Client: The target is the flagellar biosynthesis protein FlgN from Tissierellia: MTYDNVKKMIELSLKKKDILIQILKLTTTQASTIENDNIDNLSKILIQKEKLMEEIDILDRDFLSLYNDIKSEEGIDNLEKINIEKYANIKSLKGIVTEINAILNDISMIDRNNTIKMKSNVDKVKSDLKQVKEVKRAYKGYNYEAVESILIDEKQ

The starting design is a 64-residue minibinder: MSEEVREARALLKRVLSGDDDDGEESFIAAAAAVTAVTKYLLRAANSAQYELRGGRFSSRRRRR

The predicted pose of the binder on its target:
């Protein structure tokens, strides 16, 4: 009876884990999208990740509400049977939270690498644009109309 | 913010290792701390990635 809030925390944590696995898959796919310079698919992945993060925000809000309920009820029900059953439910919750933390670490690691690769792609475009401007300046006496107005947006 | 994330993770790591005498209550508090910072963990790279995507994406259309 007195451990219904911990059971609800377990249910929320299982849903959170499932959504985090989806975010991990999208974050992994994002890496190949960056490699292929597929900007449209990258944008779609970022939007999908944001939607899943918003679902986690709701689950986390509910988890914290249950935590506050447990704090409000502390010390009210110190019946002898509670400790053994609470320990069993808490052990299950520990397992799930441990898995959640591991998945969060994996997502963070891949996201960091994705950011490094995206920065490298942007830096290469900037370097190429600078070289085009230098070539255009060298050829200005030959009527080569550089596409400078197109390249000013620093795009390919 | 990264200070709160580090504190929440440190608390969870300590409780999972079993060094804490108040295992049941301390673990739930540690789990709540990690839960409170999950949104920041998930979005840590978001600002940089949106900005960098914008650098690649804006070549296709000009923003006003």
């Amino acid at each position: 009876m007195t451990y219904d809030n911990v059971k609800k925390m377990i249910e929320l944590s299982l849903k959170k884990k499932d959504i985090l696995i989806q975010i991990l898959k999208l974050t992994t796919t994002q890496a190949s999208t960056i490699e292929n310079d597929n900007i449209d698919n990258l944008s779609k992945i970022l939007i999908q990740k944001e939607k899943l993060m918003e679902e986690i925000d709701i689950l986390d809000r509910d988890f914290l509400s249950l935590y506050n309920d447990i704090k409000s009820e502390e010390g009210i029900d110190n019946l002898e049977k509670i400790n053994i059953e609470k320990y069993a439910n808490i052990k299950s919750l520990k397992g799930i939270v441990t898995e959640i933390n591991a998945i969060l670490n994996d997502i963070s690691m891949i996201d960091r690498n994705n950011t490094i690769k995206m920065k490298s792609n942007v830096d290469k475009v900037k370097s190429d644009l600078k070289q085009v401007k230098e070539v255009k300046r060298a050829y200005k006496g030959y009527n080569y109309e550089a596409v400078e107005s197109i390249l000013i947006d620093e795009k390919q | 913010m990264s200070e709160e994330v580090r504190e929440a993770r440190a608390l969870l790591k300590r409780v999972l290792s079993g060094d804490d005498d108040d295992g049941e209550e301390s673990f739930i508090a540690a789990a709540a701390a990690v839960t409170a910072v999950t949104k920041y963990l998930l979005r840590a790279a978001n600002s940089a990635q949106y900005e960098l995507r914008g650098g690649r994406f804006s070549s296709r259309r000009r923003r006003r």

How does it sit?

Consultant: Its long second helix lies along the target's helices, with Phe27 against target Leu93 and Val97, Leu42 in a hydrophobic patch, and Arg43 and Arg56 pairing with target Asp57 and Asp37. The first helix touches near target Asn101. Every structure and outcome here is computed, not measured.

Client: What happens with Leu12 to Ile in the first helix, plus Glu25 to Asn and Leu41 to Ile in the second?

Consultant: The mutant ranks about level with the start, which stays. Ile12 loses the hold on target Val97, Ile41 settles against target Leu104, and position 25 has no steady partner either way.

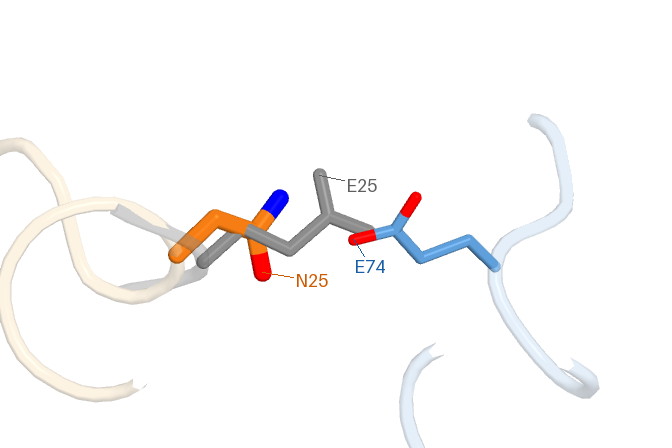
Glu25 to Asn near target Glu74, with the old side chain gray, the new one orange and target residues blue. Each close-up shows one of several predicted models, with close polar atoms joined by dashes; the text goes by what most predictions agree on, which may be fewer bonds.

Client: And Thr35 to Ile, in the second helix?

Consultant: It scores below the start. Threonine packs against target Asp60, Phe63 and Leu64; isoleucine leaves the hydrophobic pair and lies against Lys16 and Asp60. A larger, nonpolar group probably suits those charged neighbors poorly.

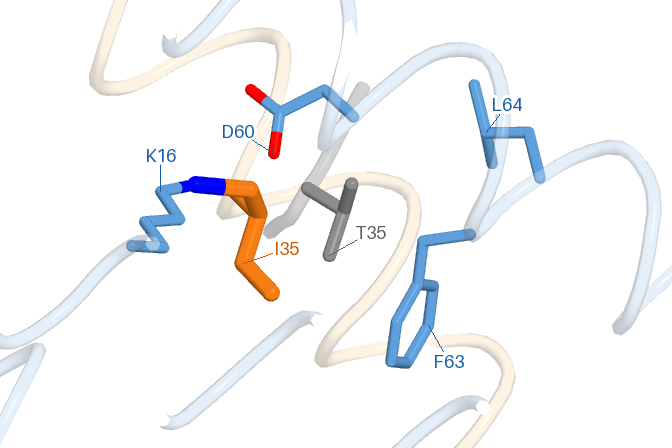
Thr35 to Ile, with target Lys16, Asp60, Phe63 and Leu64.

Client: Farther along, Arg43 to Tyr, Leu52 to Ala and Arg53 to Pro?

Consultant: That ranks far worse, and the pose shifts. Tyr43 replaces the salt bridge to target Asp57 with a hydrogen bond. Ala52 loses target Met118, Lys119 and Val122, while Pro53 leaves target Leu42, Ser43 and Leu46. Lost packing and a proline-disrupted helix are plausible causes, but neither is isolated.

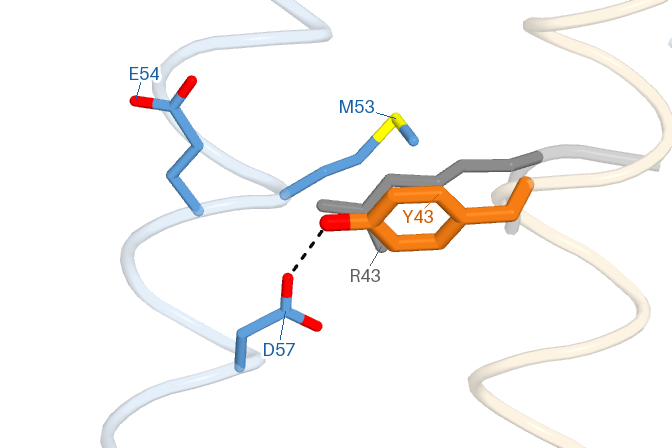
Arg43 to Tyr, with target Met53, Glu54 and Asp57.

Client: What about Tyr50 to Phe, in the same helix?

Consultant: It scores on a par with the start, so Tyr50 stays. The ring still packs on target Leu46, and the lost hydrogen bond to target Glu50 appears dispensable.

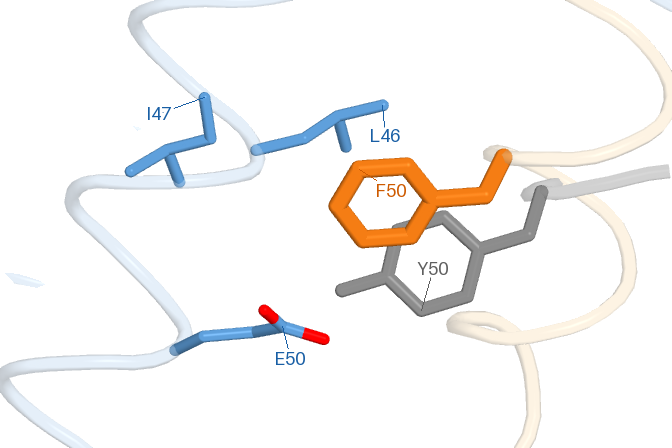
Tyr50 to Phe, with target Leu46, Ile47 and Glu50.

Client: Ile28 to Ser, Ala45 to Asn and Arg62 to Met, spread along that helix?

Consultant: The mutant scores far below the start, with no reliable placement. Originally Ile28 packs on target Tyr67 and Ile90, Ala45 meets target Asp111, and Arg62 pairs with target Asp153. Serine may remove needed hydrophobic bulk, though any of these mutations could contribute.

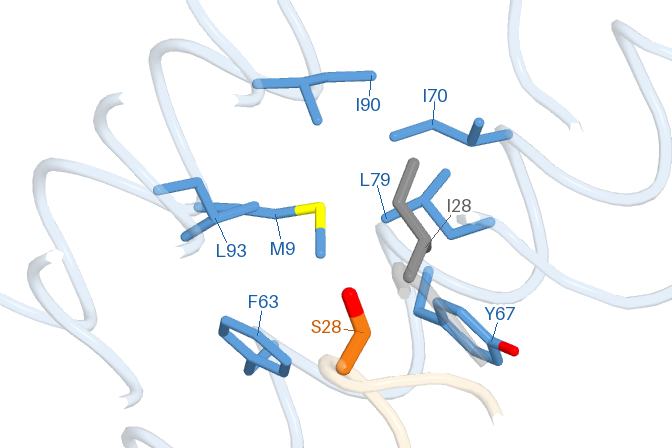
Ile28 to Ser, with target residues including Tyr67 and Ile90.

Client: How does Arg53 to Lys fare?

Consultant: It ranks about the same and is not kept. Lysine, also long and positive, preserves packing on target Leu42, Ser43 and Leu46, and adds a hydrogen bond to Ser43.

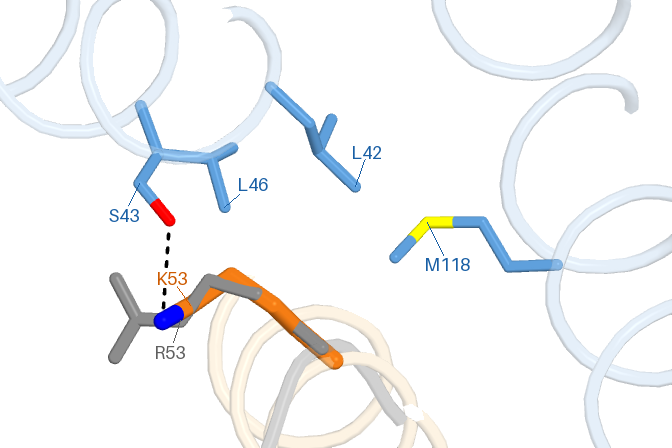
Arg53 to Lys, with target Leu42, Ser43, Leu46 and Met118.

Client: Leu42 to Gln, Tyr50 to Lys and Arg60 to Lys, all in the second helix?

Consultant: Together they rank far worse, and the binder's position becomes uncertain. Its Leu42 normally sits among target Leu20, Met53, Ile56, Leu104 and Ile107, where a polar amide would probably be costly. Tyr50's ring is also removed from beside target Leu46, so the cause is unresolved; Arg60 has no steady contact to lose.

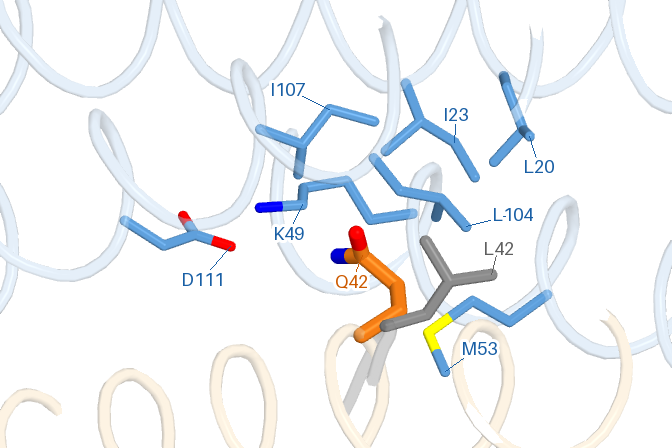
Leu42 to Gln, with target residues including Leu20, Met53, Leu104 and Ile107.

Client: And Arg60 to Glu, near the binder's end?

Consultant: This scores below the start. Unlike the unengaged arginine, glutamate touches target Ile39 and brings negative charge close to target Asp37, which suggests repulsion.

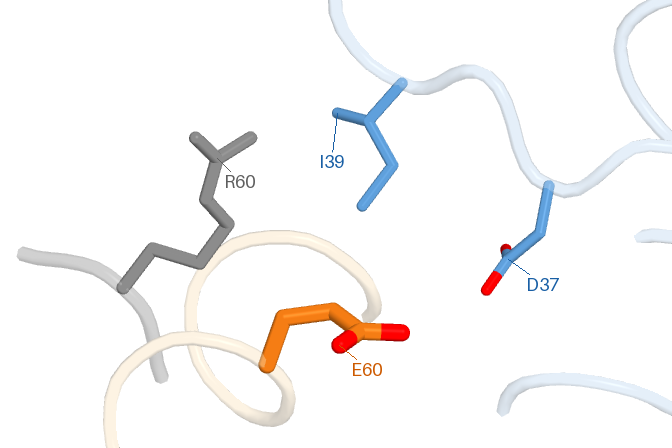
Arg60 to Glu near target Asp37 and Ile39, with the old binder laid onto the new pose.

Client: Early in the second helix, Phe27 to Tyr, Ala31 to Lys and Thr35 to Arg?

Consultant: The mutant ranks far worse, without a dependable pose. The original residues cover target Phe63, Leu64, Leu93 and Val97, a hydrophobic stretch that may not accommodate long, charged side chains. The effects cannot be separated.

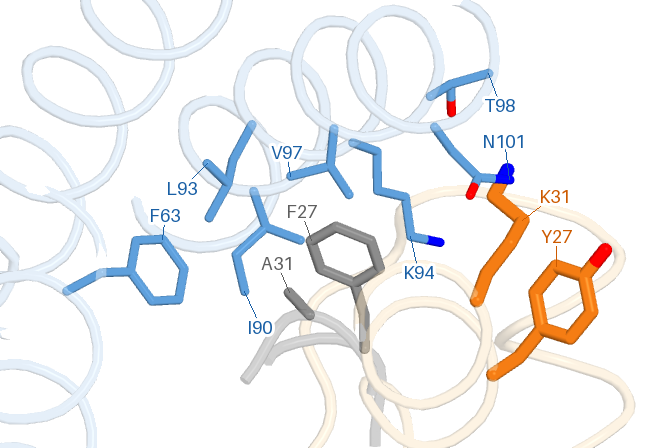
Phe27 to Tyr and Ala31 to Lys, laid onto the earlier pose, with target residues including Phe63, Leu93 and Val97.

Client: Phe27 to Tyr with Ala32 to His and Arg62 to Leu?

Consultant: This also scores far below the start, with no trustworthy arrangement. Histidine might crowd target Tyr67, which Ala32 touches, and leucine cannot form a salt bridge with target Asp153. Tyr27 is a recurring suspect, but it never appears alone.

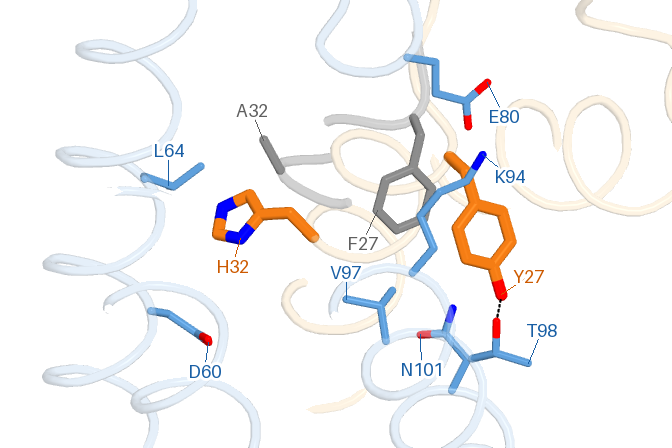
Phe27 to Tyr and Ala32 to His, with target residues including Leu64, Lys94 and Val97.

Client: What about Phe27 to Ile?

Consultant: It ranks better and becomes the best design so far. Isoleucine keeps target Lys94 and trades Leu93 and Val97 for Ile90. The first helix's contacts change too: Leu16 gains target Val97 and Asn101 as Leu12 releases them, and Arg9 loses its hydrogen bond to target Asn105. The compact side chain may let the helices seat better.

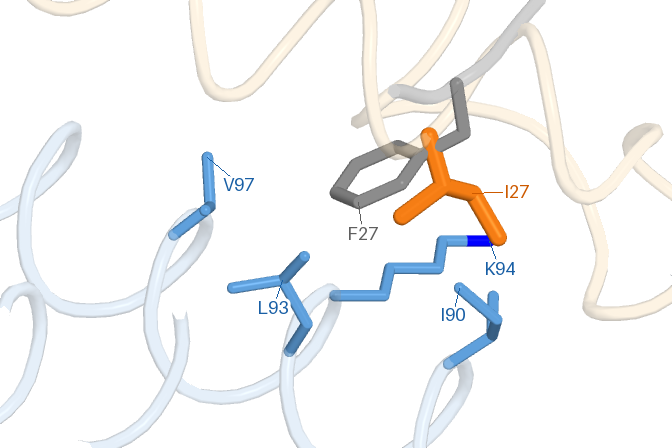
Phe27 to Ile, with target Ile90, Leu93, Lys94 and Val97.

Client: From that design, Ile27 to Leu?

Consultant: It scores far below the best design so far, so Ile27 stays. Packing against target Ile90 and Lys94 gives way to an uncertain placement. These side chains are isomers, so shape probably matters, but the contacts do not explain such a large drop.

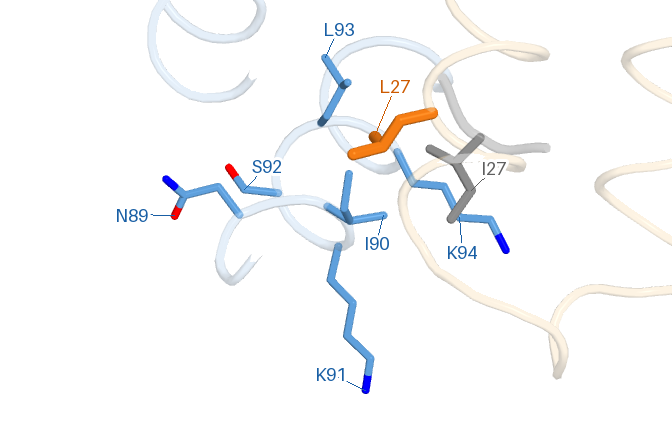
Ile27 to Leu, laid onto the earlier pose, with target residues including Ile90 and Lys94.

Client: Gly18 to Arg in the loop, with Tyr50 to Lys and Arg53 to Lys?

Consultant: The mutant ranks level with the best design so far and is not adopted. Gly18 grazes target Lys94, whereas Arg18 finds no steady partner. Lys50 loses the tyrosine's packing and hydrogen bonds, only brushing target Glu50. Lys53 packs on target Ser43 and Leu46 without arginine's hydrogen bond. This tolerance of Lys50 points toward Gln42 in the earlier combination.

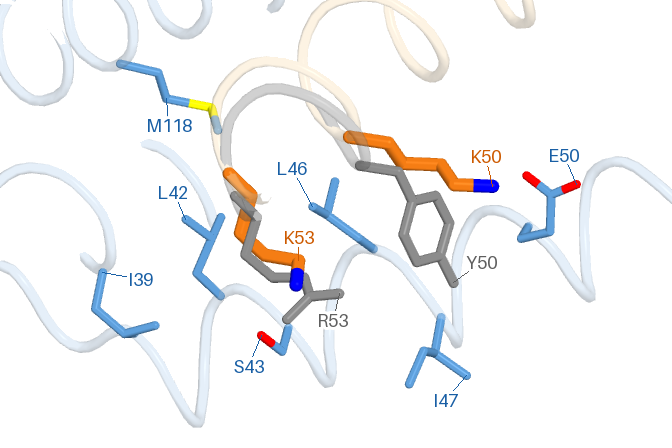
Arg53 to Lys and Tyr50 to Lys, with target residues including Ser43, Leu46 and Glu50.

Client: Glu25 to Asp, Ile27 to Lys and Ala29 to Tyr?

Consultant: That ranks far worse, with no credible pose. Beforehand, Glu25 touches target Leu79 and Ala29 skims target Tyr67. Lys27 would put positive charge beside target Ile90 and Lys94, a likely problem, though the other mutations may contribute.

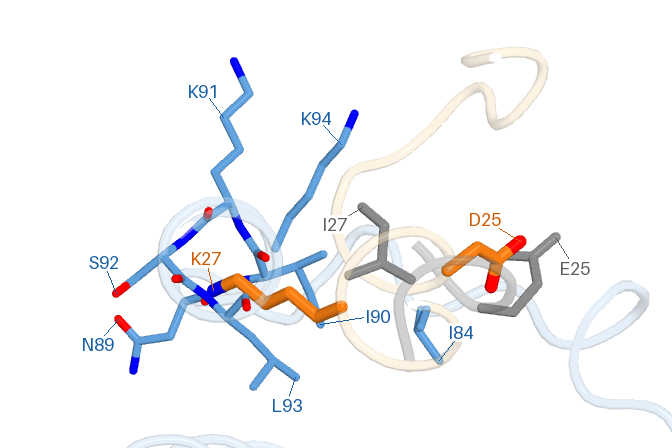
Ile27 to Lys and Glu25 to Asp, laid onto the earlier pose, with target residues including Ile90 and Lys94.

Client: Leu16 to Ile in the first helix, with Glu24 to Pro and Arg43 to Tyr in the second?

Consultant: This scores above the best design so far, and all three carry forward. Ile16 keeps target Thr98 and Asn101 but loses Val97. Pro24 retains target Ile90 and sits at the helix's start, where proline often fits well. Tyr43 keeps target Met53 and hydrogen-bonds to Asp57, whose salt bridge passes to binder Lys39. No mutation earns sole credit, but Tyr43 now seems an unlikely sole cause of the earlier drop.

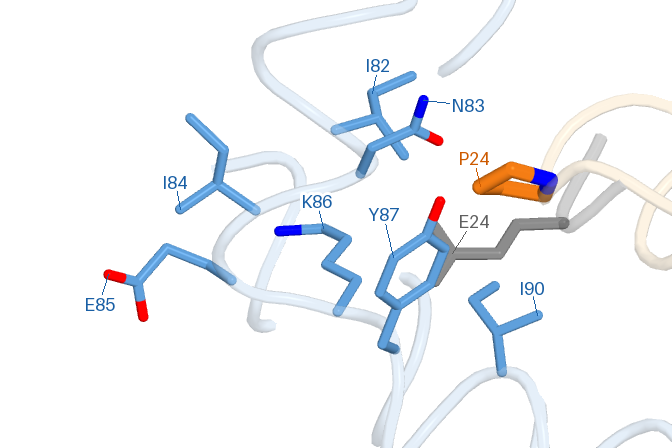
Glu24 to Pro, with target residues including Lys86, Tyr87 and Ile90.

Client: And Val34 to Ile, in the second helix?

Consultant: It ranks about the same, so valine stays. Isoleucine packs on target Ile100, Asn101 and Leu104, where valine makes only glancing contact. Binder Leu12 loses target Asn101, perhaps offsetting that gain.

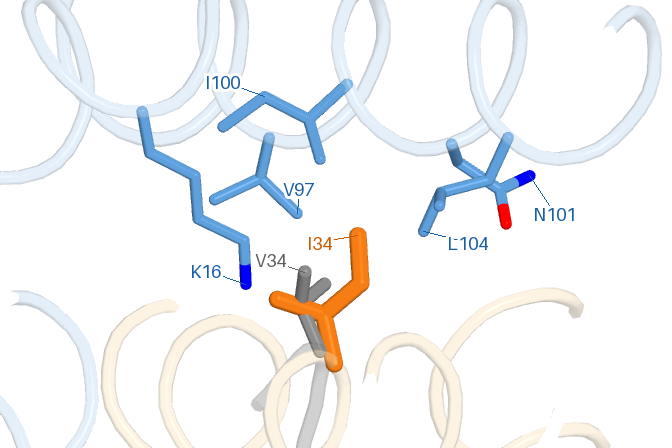
Val34 to Ile, with target Lys16, Val97, Ile100, Asn101 and Leu104.

Client: Which design is best overall?

Consultant: The one carrying Leu16 to Ile, Glu24 to Pro, Phe27 to Ile and Arg43 to Tyr. It ranks better than the start, with a confidently predicted interface: MSEEVREARALLKRVISGDDDDGPESIIAAAAAVTAVTKYLLYAANSAQYELRGGRFSSRRRRR

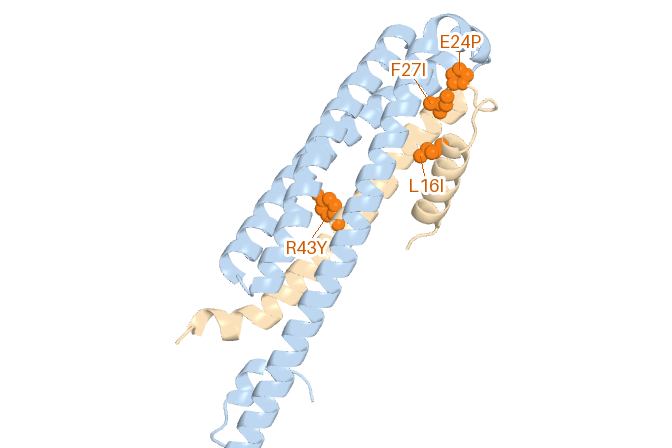
The whole final complex, with the target pale blue, the binder pale orange and side chains that differ from the start as orange spheres.

Client: What does this target want from a binder?

Consultant: The predictions favor a long helix with well-fitted hydrophobic side chains: Ile27 and Ile28 against target Ile90, and Leu42 against target Met53, Leu104 and Ile107. Only Ile27 has support from single mutations. The best design also keeps small residues at 31, 32 and 35, and Leu52 against target Met118.

Polar partners complete the modelled interface: Lys39 and Tyr43 for target Asp57, Gln49 for target Gln30, Asp111 and Thr115, and Arg56 for target Asp37. Position 50 is forgiving, and 53 accepts arginine or lysine.

The predictions disfavor Leu27, Ile35 and Glu60. Less certainly, since the evidence comes from combinations, they argue against polar or charged replacements at 27, 28, 31 and 42, and against proline at 53.